# Reading a nanobody interface with TnpV

Target, the TnpV protein from Bacillota (possibly a single domain of it): MTDTLFEQLGGTYTQTGDYLLPDLSLPAEKDNRPIGIWGQRRLRHLKQYHKAIYYNLLTSGKLHSHLADVEEQAQDLFYRLVKEYAEKEGITEQLKSTDQMKWVGKMSAIRNAATEIINRELIYT

Starting binder, a nanobody (VHH): QLQLVESGGGLVQAGGSMRLSCAASRNIRLSPGGWHRQAPGKQRELVAKIFYIFITYADSVKGRFTISRDNTKNTVYLQMNSLKVEDTAVYYCAALKLLSSELYWGQGTQVTVSS

A model of the two together, with the target as the first chain:
């Protein structure tokens, strides 16, 4: 039996009659934390640019846990970045009540800046 | 599991300068971090905070102290200029782990400013 990518990633075979057949069942994952947009972006990135890591996570039953960890870290980082940017820009609840359109514009720009940082520093790594 | 080790403290005359270093045992690039100090008989107080590009100083040290970070060395620095006797304290490095309200603290380094 030559050493295939399947075997290198922990795949196994089961004897069925006179034939040796690959075990194609995946390990059950027990982590049920929700996956949002950050985890979905991470998944797409892994599948496209880090196939060996993706397959290792999938076949070891750790893929969902990884994506959930990234999702939670991204959400926490997003909250902290938006808070820091808003403080630096002097954006207040008073501005929201007195000029809602300006407030919306500023907060939209801040969320976009935070998103770019998270994509670069956490998601697309 | 994160370990923080301060260095650079000691005795210095008023008006002098000193640089503190805080080496982290793992990457802290995206972790909020900073320096606190505790003078005898007083509560520990924030001196400087750094998070990504965001820096905050206590009013008592603005213009005299500068916090910076070298991500290739996982080290946070506090440059202290124009030191005053009231800056005498034990200085502690702190860092926050993402997803946690728990701060990790170093052991502290004594800074003594003599007149």
């Amino acid at each position: 039996m030559t050493d295939t990518l399947f075997e290198q990633l922990g795949g196994t075979y089961t004897q069925t009659g006179d034939y040796l057949l690959p075990d194609l069942s995946l390990p059950a994952e027990k982590d049920n934390r929700p996956i949002g947009i950050w985890g979905q972006r991470r998944l797409r990135h892994l599948k496209q640019y880090h196939k060996a890591i993706y397959y290792n996570l999938l076949t070891s039953g750790k893929l969902h846990s990884h994506l959930a960890d990234v999702e939670e870290q991204a959400q926490d980082l997003f909250y902290r970045l938006v808070k820091e940017y808003a403080e630096k820009e002097g954006i207040t609840e008073q501005l929201k009540s007195t000029d809602q359109m300006k407030w919306v514009g500023k907060m939209s720009a801040i969320r976009n800046a935070a998103t770019e940082i998270i994509n670069r520093e956490l998601i697309y790594t | 599991q994160l370990q923080l080790v301060e260095s650079g403290g000691g005795l210095v005359q008023a008006g002098g300068s000193m640089r503190l270093s805080c080496a982290a045992s793992r990457n802290i690039r995206l972790s909020p971090g900073g320096w606190h100090r505790q003078a005898p008989g007083k509560q520990r107080e924030l001196v400087a905070k750094i998070f990504y590009i965001f820096i905050t100083y206590a009013d008592s040290v603005k213009g005299r102290f500068t916090i910076s970070r070298d991500n290739t060395k996982n080290t946070v620095y506090l440059q202290m200029n124009s030191l005053k006797v009231e800056d005498t304290a034990v200085y502690y490095c702190a860092a926050l782990k993402l997803l946690s309200s728990e701060l990790y603290w170093g052991q502290g380094t004594q800074v003594t400013v003599s007149s």

The site lies on target helices. It offers the hydrophobic side chains of Leu77, Leu81, Tyr85, Ile117 and Leu122, along with polar Gln73, acidic Glu72, Asp76, Glu84 and Glu121, and basic Arg80 and Lys88.

In the starting binder, Arg29 and Leu30 of the CDR1 loop meet target Glu121. CDR2 supplies Phe51, Tyr52 and Phe54, plus a salt bridge from Lys49 to target Glu84. In CDR3, Leu99 rests on target Glu72, Gln73 and Asp76. Numbering is sequential along each chain and follows no antibody scheme.

All structures and outcomes here come from a predictive model, not from measurement, so real binding may differ. Each mutant carries one binder substitution and is compared with the reference, the best design up to that point.

## CDR1 and CDR2 against the helices

What does adding a hydroxyl in CDR2 with p.Phe51Tyr do?

Result: Predicted binding is far weaker. Phe51 nestles among target Leu77, Arg80, Leu81 and Glu84, whereas the mutant cannot be placed reliably. This niche may lack room or a partner for the hydroxyl.

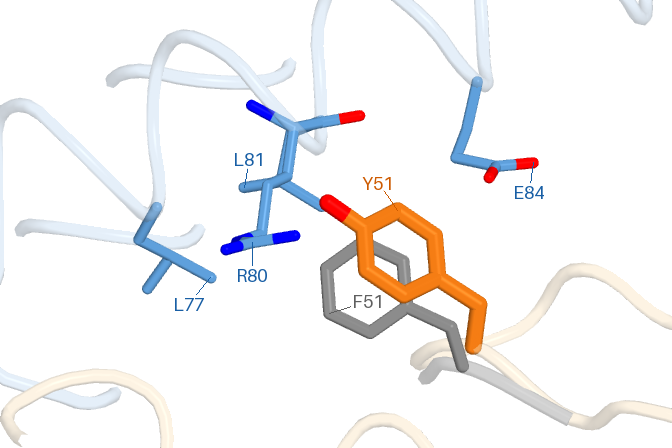
Overlay of p.Phe51Tyr on the reference pose, with the old side chain gray, the new one orange, and target Leu77, Arg80, Leu81 and Glu84 blue. These views use one predicted model apiece and draw its polar contacts as dashes; the text counts only contacts that most of the models share.

How does p.Leu30Phe, an aromatic substitution in CDR1, fare?

Result: It scores far below the reference. Leu30 lies against target Glu121, and with phenylalanine the model finds no convincing complex. A rigid ring may fit here less easily than a smaller, branched chain.

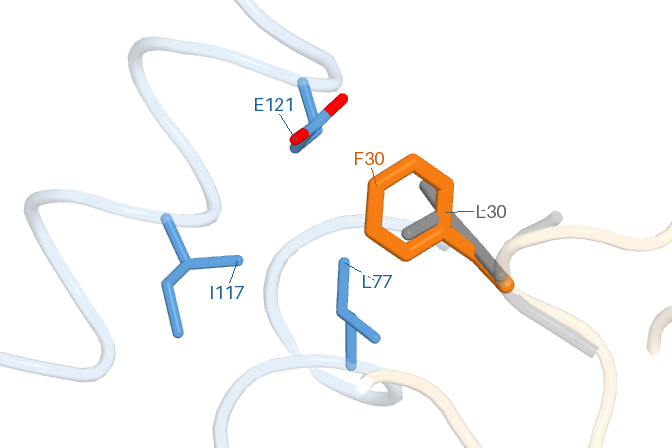
Overlay of p.Leu30Phe with target Leu77, Ile117 and Glu121.

What follows when p.Tyr52Arg puts a positive charge in CDR2?

Result: Computed binding goes down sharply. Tyr52 contacts target Ile117 and hydrogen-bonds to Arg120, while the mutant's placement is uncertain. Arginine may suit neither the hydrophobic surface nor the like charge of Arg120.

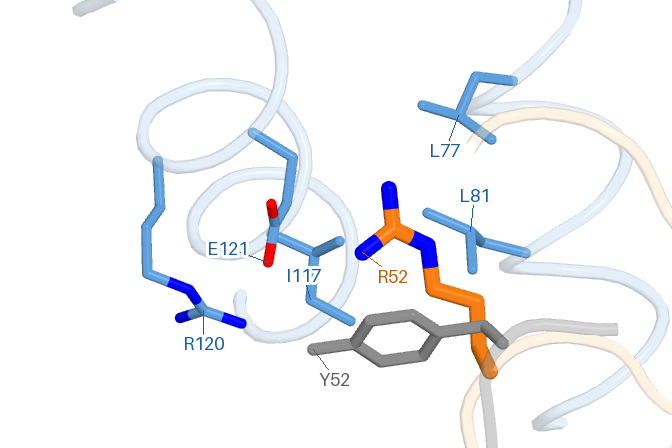
Overlay of p.Tyr52Arg with target Leu77, Leu81, Ile117, Arg120 and Glu121.

## The CDR3 loop

What is the effect of an acidic side chain in CDR3, p.Ser100Asp?

Result: Predicted binding is about the same, and the starting design remains the reference. Ser100 grazes target Arg80, but aspartate finds no lasting partner. Binder Arg29 and Tyr52 gain hydrogen bonds to target Glu121, and Leu30 reaches target Leu77, without net benefit.

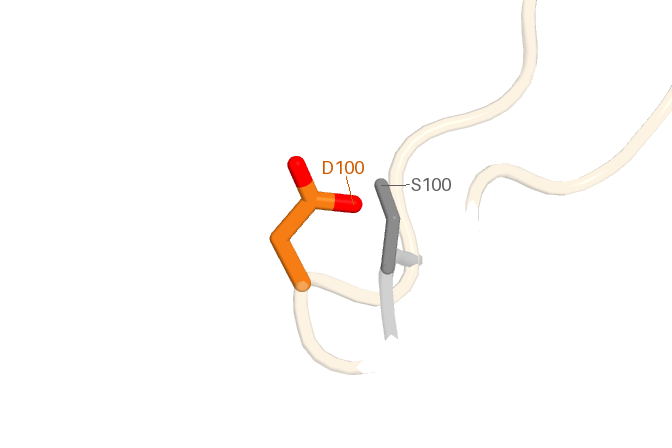
Close-up of p.Ser100Asp, with no target residue near enough to draw.

How does p.Lys97Pro, in the same loop, compare?

Result: Predicted binding is stronger, and this mutant becomes the reference. Lys97 has no consistent contact, and proline only brushes target Arg80. Elsewhere, binder Leu96, Leu98 and Tyr52 gain packing against target Arg80, Leu77 and Glu121 respectively, while Arg29 loses its packing on Glu121. Proline may shape the loop, or removing a positive charge near Arg80 may be what matters.

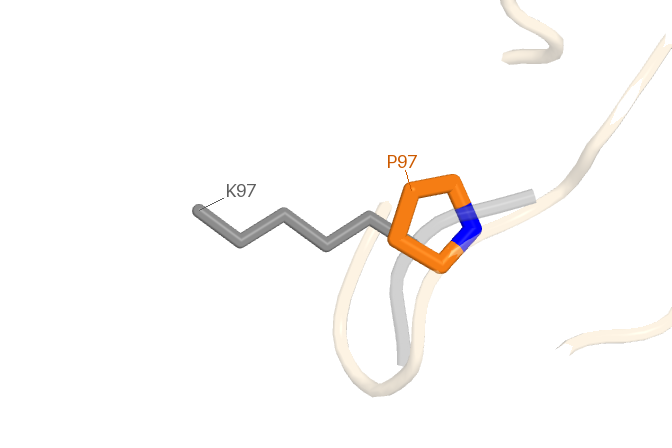
Close-up of p.Lys97Pro, with no target residue in drawing range.

## Around target Arg80 and Glu84

What happens when CDR1 exchanges its proline through p.Pro32Tyr?

Result: The substitution is predicted to be very harmful. Pro32 sits against target Arg80 in the reference, and the mutant has no dependable bound arrangement. Tyrosine adds bulk and frees the backbone, either of which could disturb the loop.

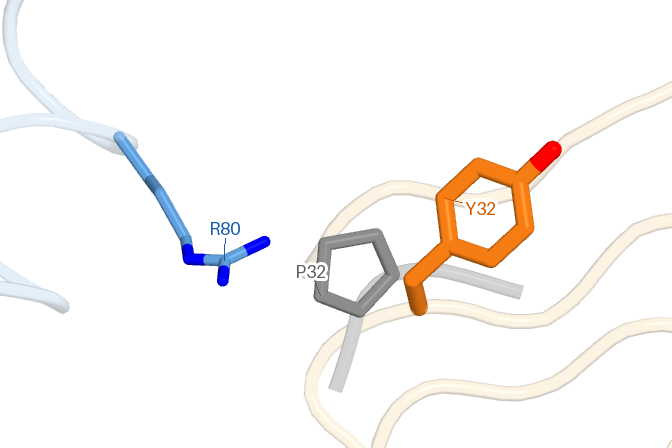
Overlay of p.Pro32Tyr with target Arg80.

How does a larger ring in CDR2, p.Phe51Trp, perform?

Result: This mutant scores far below the reference. Tryptophan touches the same target residues as phenylalanine (Leu77, Arg80, Leu81 and Glu84), so the contacts do not explain the loss. The fit may be sensitive to ring size and shape.

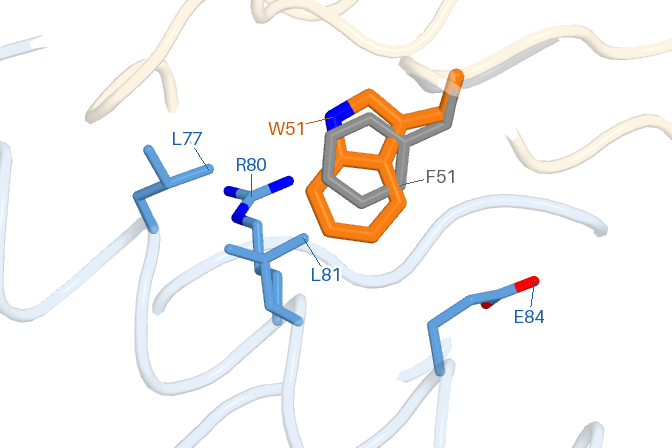
The old binder overlaid on the p.Phe51Trp pose, with target Leu77, Arg80, Leu81 and Glu84.

What comes of trading a CDR2 ring for a charge with p.Phe54Arg?

Result: Predicted binding is much weaker. Phe54 spans target Glu84, Tyr85 and Lys88, but the arginine mutant yields no trustworthy pose. Lost aromatic packing and repulsion from Lys88 could outweigh any attraction to Glu84.

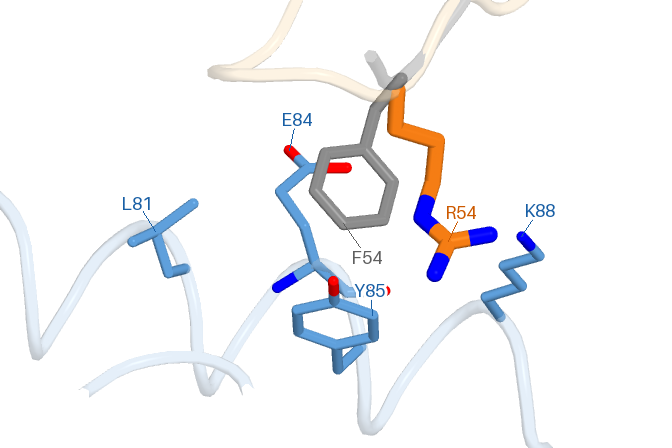
Overlay of p.Phe54Arg with target Leu81, Glu84, Tyr85 and Lys88.

Where does the CDR3 substitution p.Pro97Tyr rank?

Result: It scores level with the reference, so Pro97 stays. The light touch on target Arg80 disappears, as does the packing that binder Tyr52, Leu96 and Leu98 gained with proline, while Leu30 picks up target Leu77. Since tyrosine does about as well, the earlier gain may owe more to removing lysine than to proline itself.

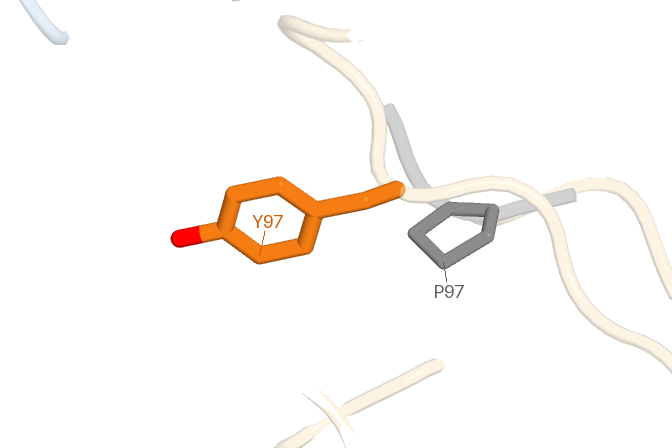
Close-up of p.Pro97Tyr, with no target residue close enough to show.

What does a short acidic residue do in CDR2, as in p.Phe51Asp?

Result: Computed binding goes down steeply. The ring's packing on target Leu77, Arg80, Leu81 and Glu84 gives way to an uncertain complex. Aspartate might pair with Arg80, but it probably leaves the leucines uncovered and puts a like charge beside Glu84.

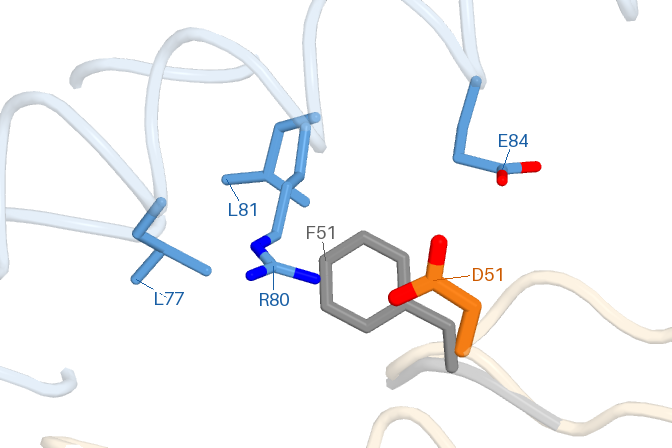
Overlay of p.Phe51Asp with target Leu77, Arg80, Leu81 and Glu84.

## The target's Glu121 side and CDR1

How does the aliphatic substitution p.Tyr52Leu affect CDR2?

Result: It is predicted to be helpful and joins Pro97 in a new reference. Tyr52 packs against target Ile117 and Glu121 and hydrogen-bonds to Arg120 and Glu121, whereas leucine only skims Leu77, Leu81 and Ile117. However, target Arg80 gains hydrogen bonds from the backbone of binder Leu96 and Pro97, and packing from Leu98. A smaller hydrophobic residue may let the binder settle with CDR3 closer in.

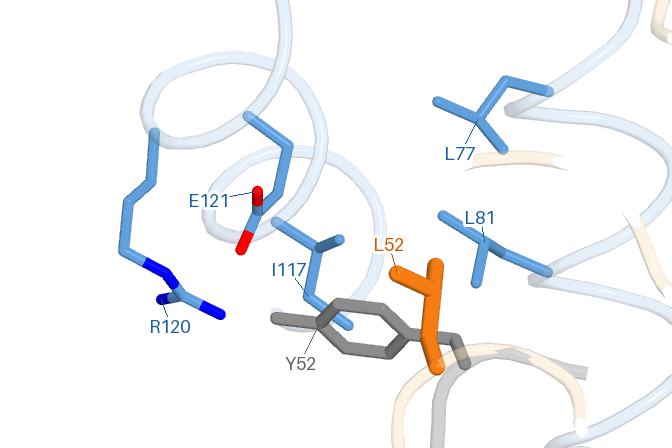
Close-up of p.Tyr52Leu with target Leu77, Leu81, Ile117, Arg120 and Glu121.

What if p.Pro32Gly removes a side chain from CDR1?

Result: Predicted binding is far weaker. Without proline against target Arg80, the model cannot settle on a complex. Both a larger and a smaller residue fare badly here, suggesting that proline's shape or backbone restraint matters.

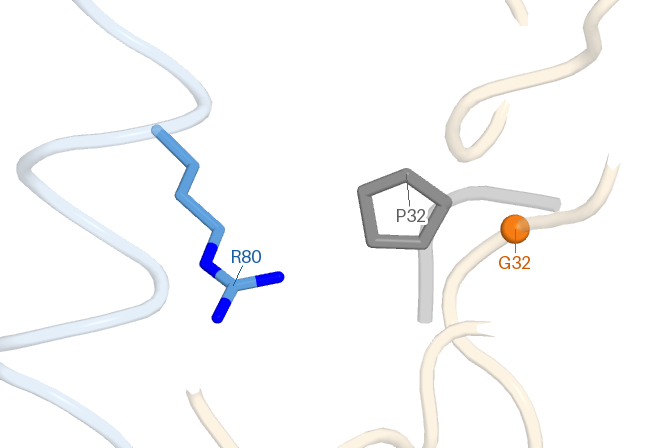
Overlay of p.Pro32Gly with target Arg80.

How does p.Leu30Phe in CDR1 behave with Leu52 and Pro97 present?

Result: It scores below the reference. Phenylalanine keeps leucine's contact with target Glu121 and adds Leu77 and Leu122. In CDR3, Leu98 gains target Asp76 while Leu99 loses Gln73, hinting that the ring shifts the binder. Touching more residues need not mean a better fit.

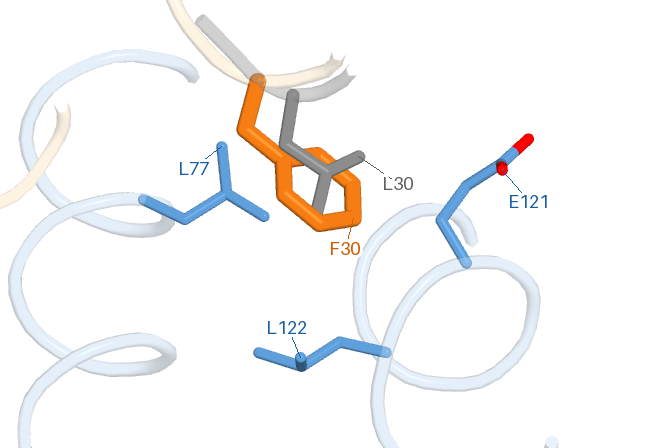
Close-up of p.Leu30Phe with target Leu77, Glu121 and Leu122.

What about p.Leu30Trp at the same position?

Result: Computed binding goes down a long way. Leucine's packing on target Glu121 is replaced by no credible pose. Together with both phenylalanine mutants, this suggests limited room for aromatic rings.

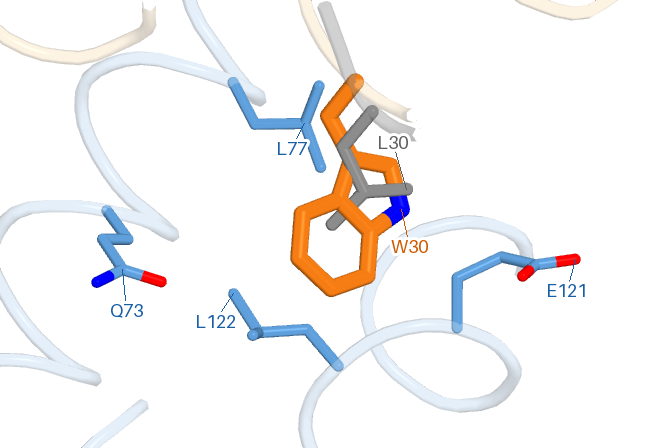
Close-up of p.Leu30Trp with target Gln73, Leu77, Glu121 and Leu122.

## The edges of the interface

What does p.Ile53Trp do in CDR2?

Result: Predicted binding is weaker. Ile53 only just reaches target Tyr85, while tryptophan packs against both Tyr85 and Ile117. The added contacts do not account for the decline, though the bulk may strain the loop.

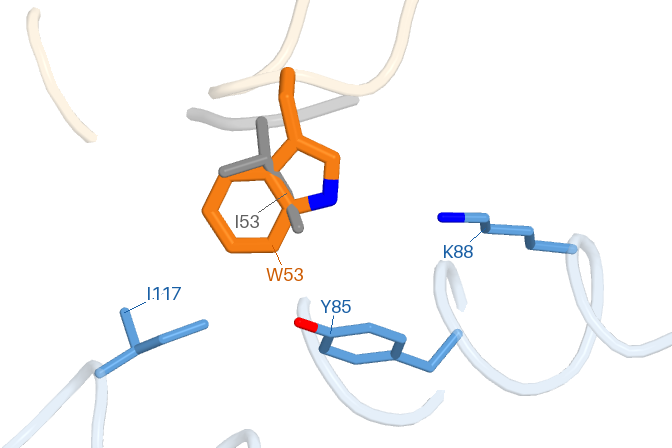
Close-up of p.Ile53Trp with target Tyr85, Lys88 and Ile117.

How does adding a branched side chain to CDR1 with p.Gly33Val turn out?

Result: Computed binding goes up, and Val33 is carried into the reference. Neither glycine nor valine holds a steady contact with the target, so contacts offer no explanation. Valine may stiffen the loop or fill space within the nanobody.

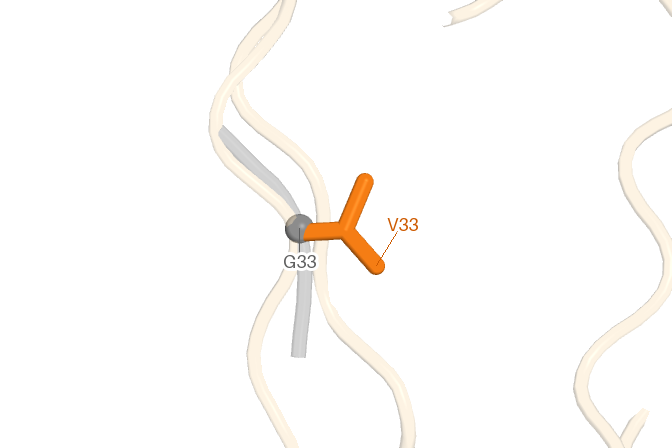
Close-up of p.Gly33Val, with no target residue near enough to draw.

What is the outcome of the basic substitution p.Ile53Arg in CDR2?

Result: It is predicted to be harmful. In this reference Ile53 rests on target Tyr85. Arginine gives up that packing and comes close to target Arg120, where the like charges probably repel.

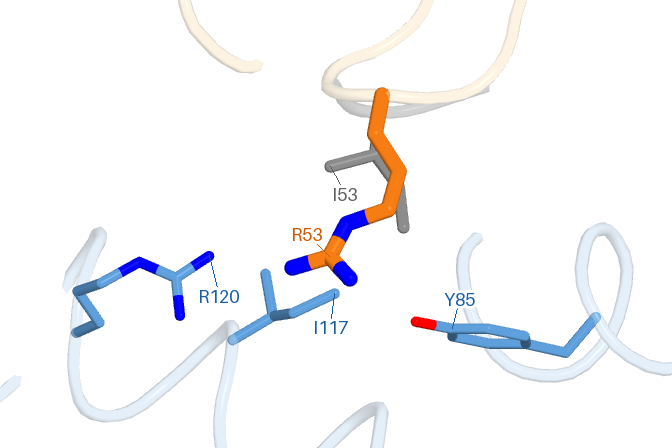
Close-up of p.Ile53Arg with target Tyr85, Ile117 and Arg120.

How does glutamate do in CDR3, as p.Ser100Glu?

Result: The substitution is predicted to be harmless but brings no gain, so Ser100 stays. Serine's glancing contact with target Arg80 becomes a backbone hydrogen bond. As with aspartate, no salt bridge appears, and the charge may simply face solvent.

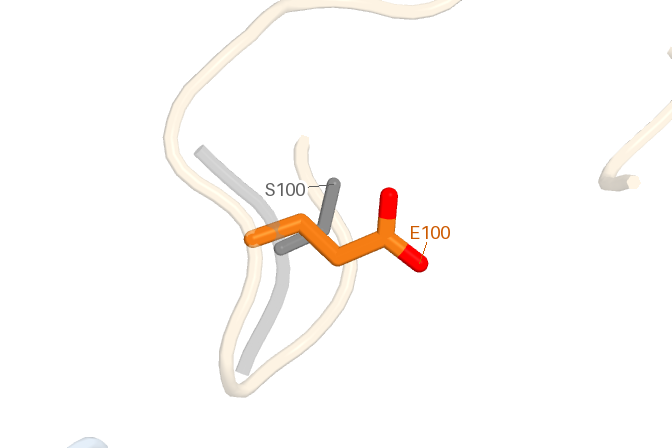
Close-up of p.Ser100Glu, with no target residue in drawing range.

## The whole interface

The best design of the series: QLQLVESGGGLVQAGGSMRLSCAASRNIRLSPVGWHRQAPGKQRELVAKIFLIFITYADSVKGRFTISRDNTKNTVYLQMNSLKVEDTAVYYCAALPLLSSELYWGQGTQVTVSS

It combines p.Gly33Val, p.Tyr52Leu and p.Lys97Pro. Its predicted binding is far stronger than that of the starting design, and its interface is modelled with confidence.

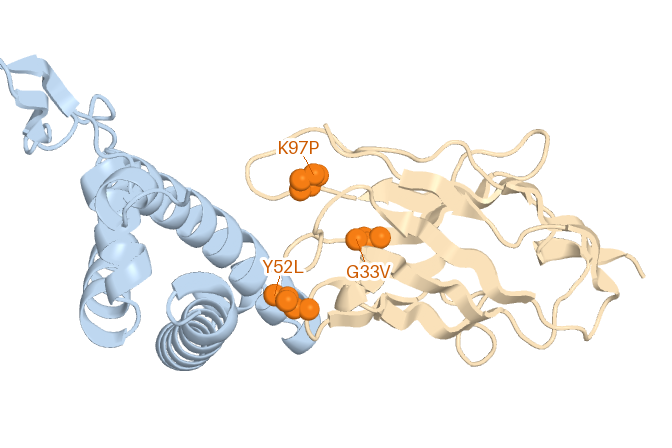
The final complex, with the target pale blue, the binder pale orange, and the substituted Val33, Leu52 and Pro97 as orange spheres.

The predictions favor a hydrophobic CDR2 at the center. Binder Phe51 covers target Leu77, Arg80, Leu81 and Glu84, and scores far above tyrosine, tryptophan or aspartate. Binder Phe54 extends the packing to target Tyr85 and Lys88. Between them, medium aliphatic side chains do best among those tried, with Leu52 finally resting on target Glu121 and Ile53 on Tyr85.

Salt bridges flank this patch, from binder Arg29 to target Glu121 and from binder Lys49 to target Glu84, though no mutant tests them. In CDR1, the model prefers leucine at 30, proline at 32 and valine over glycine at 33. CDR3 offers the backbone of Leu96 and Pro97 to target Arg80, while Leu98 and Leu99 pack along the helix and the Leu99 backbone hydrogen-bonds to target Asp76. Binder position 97 appears to suit an uncharged residue, and position 100 accepts serine or either acid.

The predictions argue against aromatic bulk at binder positions 30 and 53, arginine at 52, 53 or 54, and replacing Pro32 or Phe51.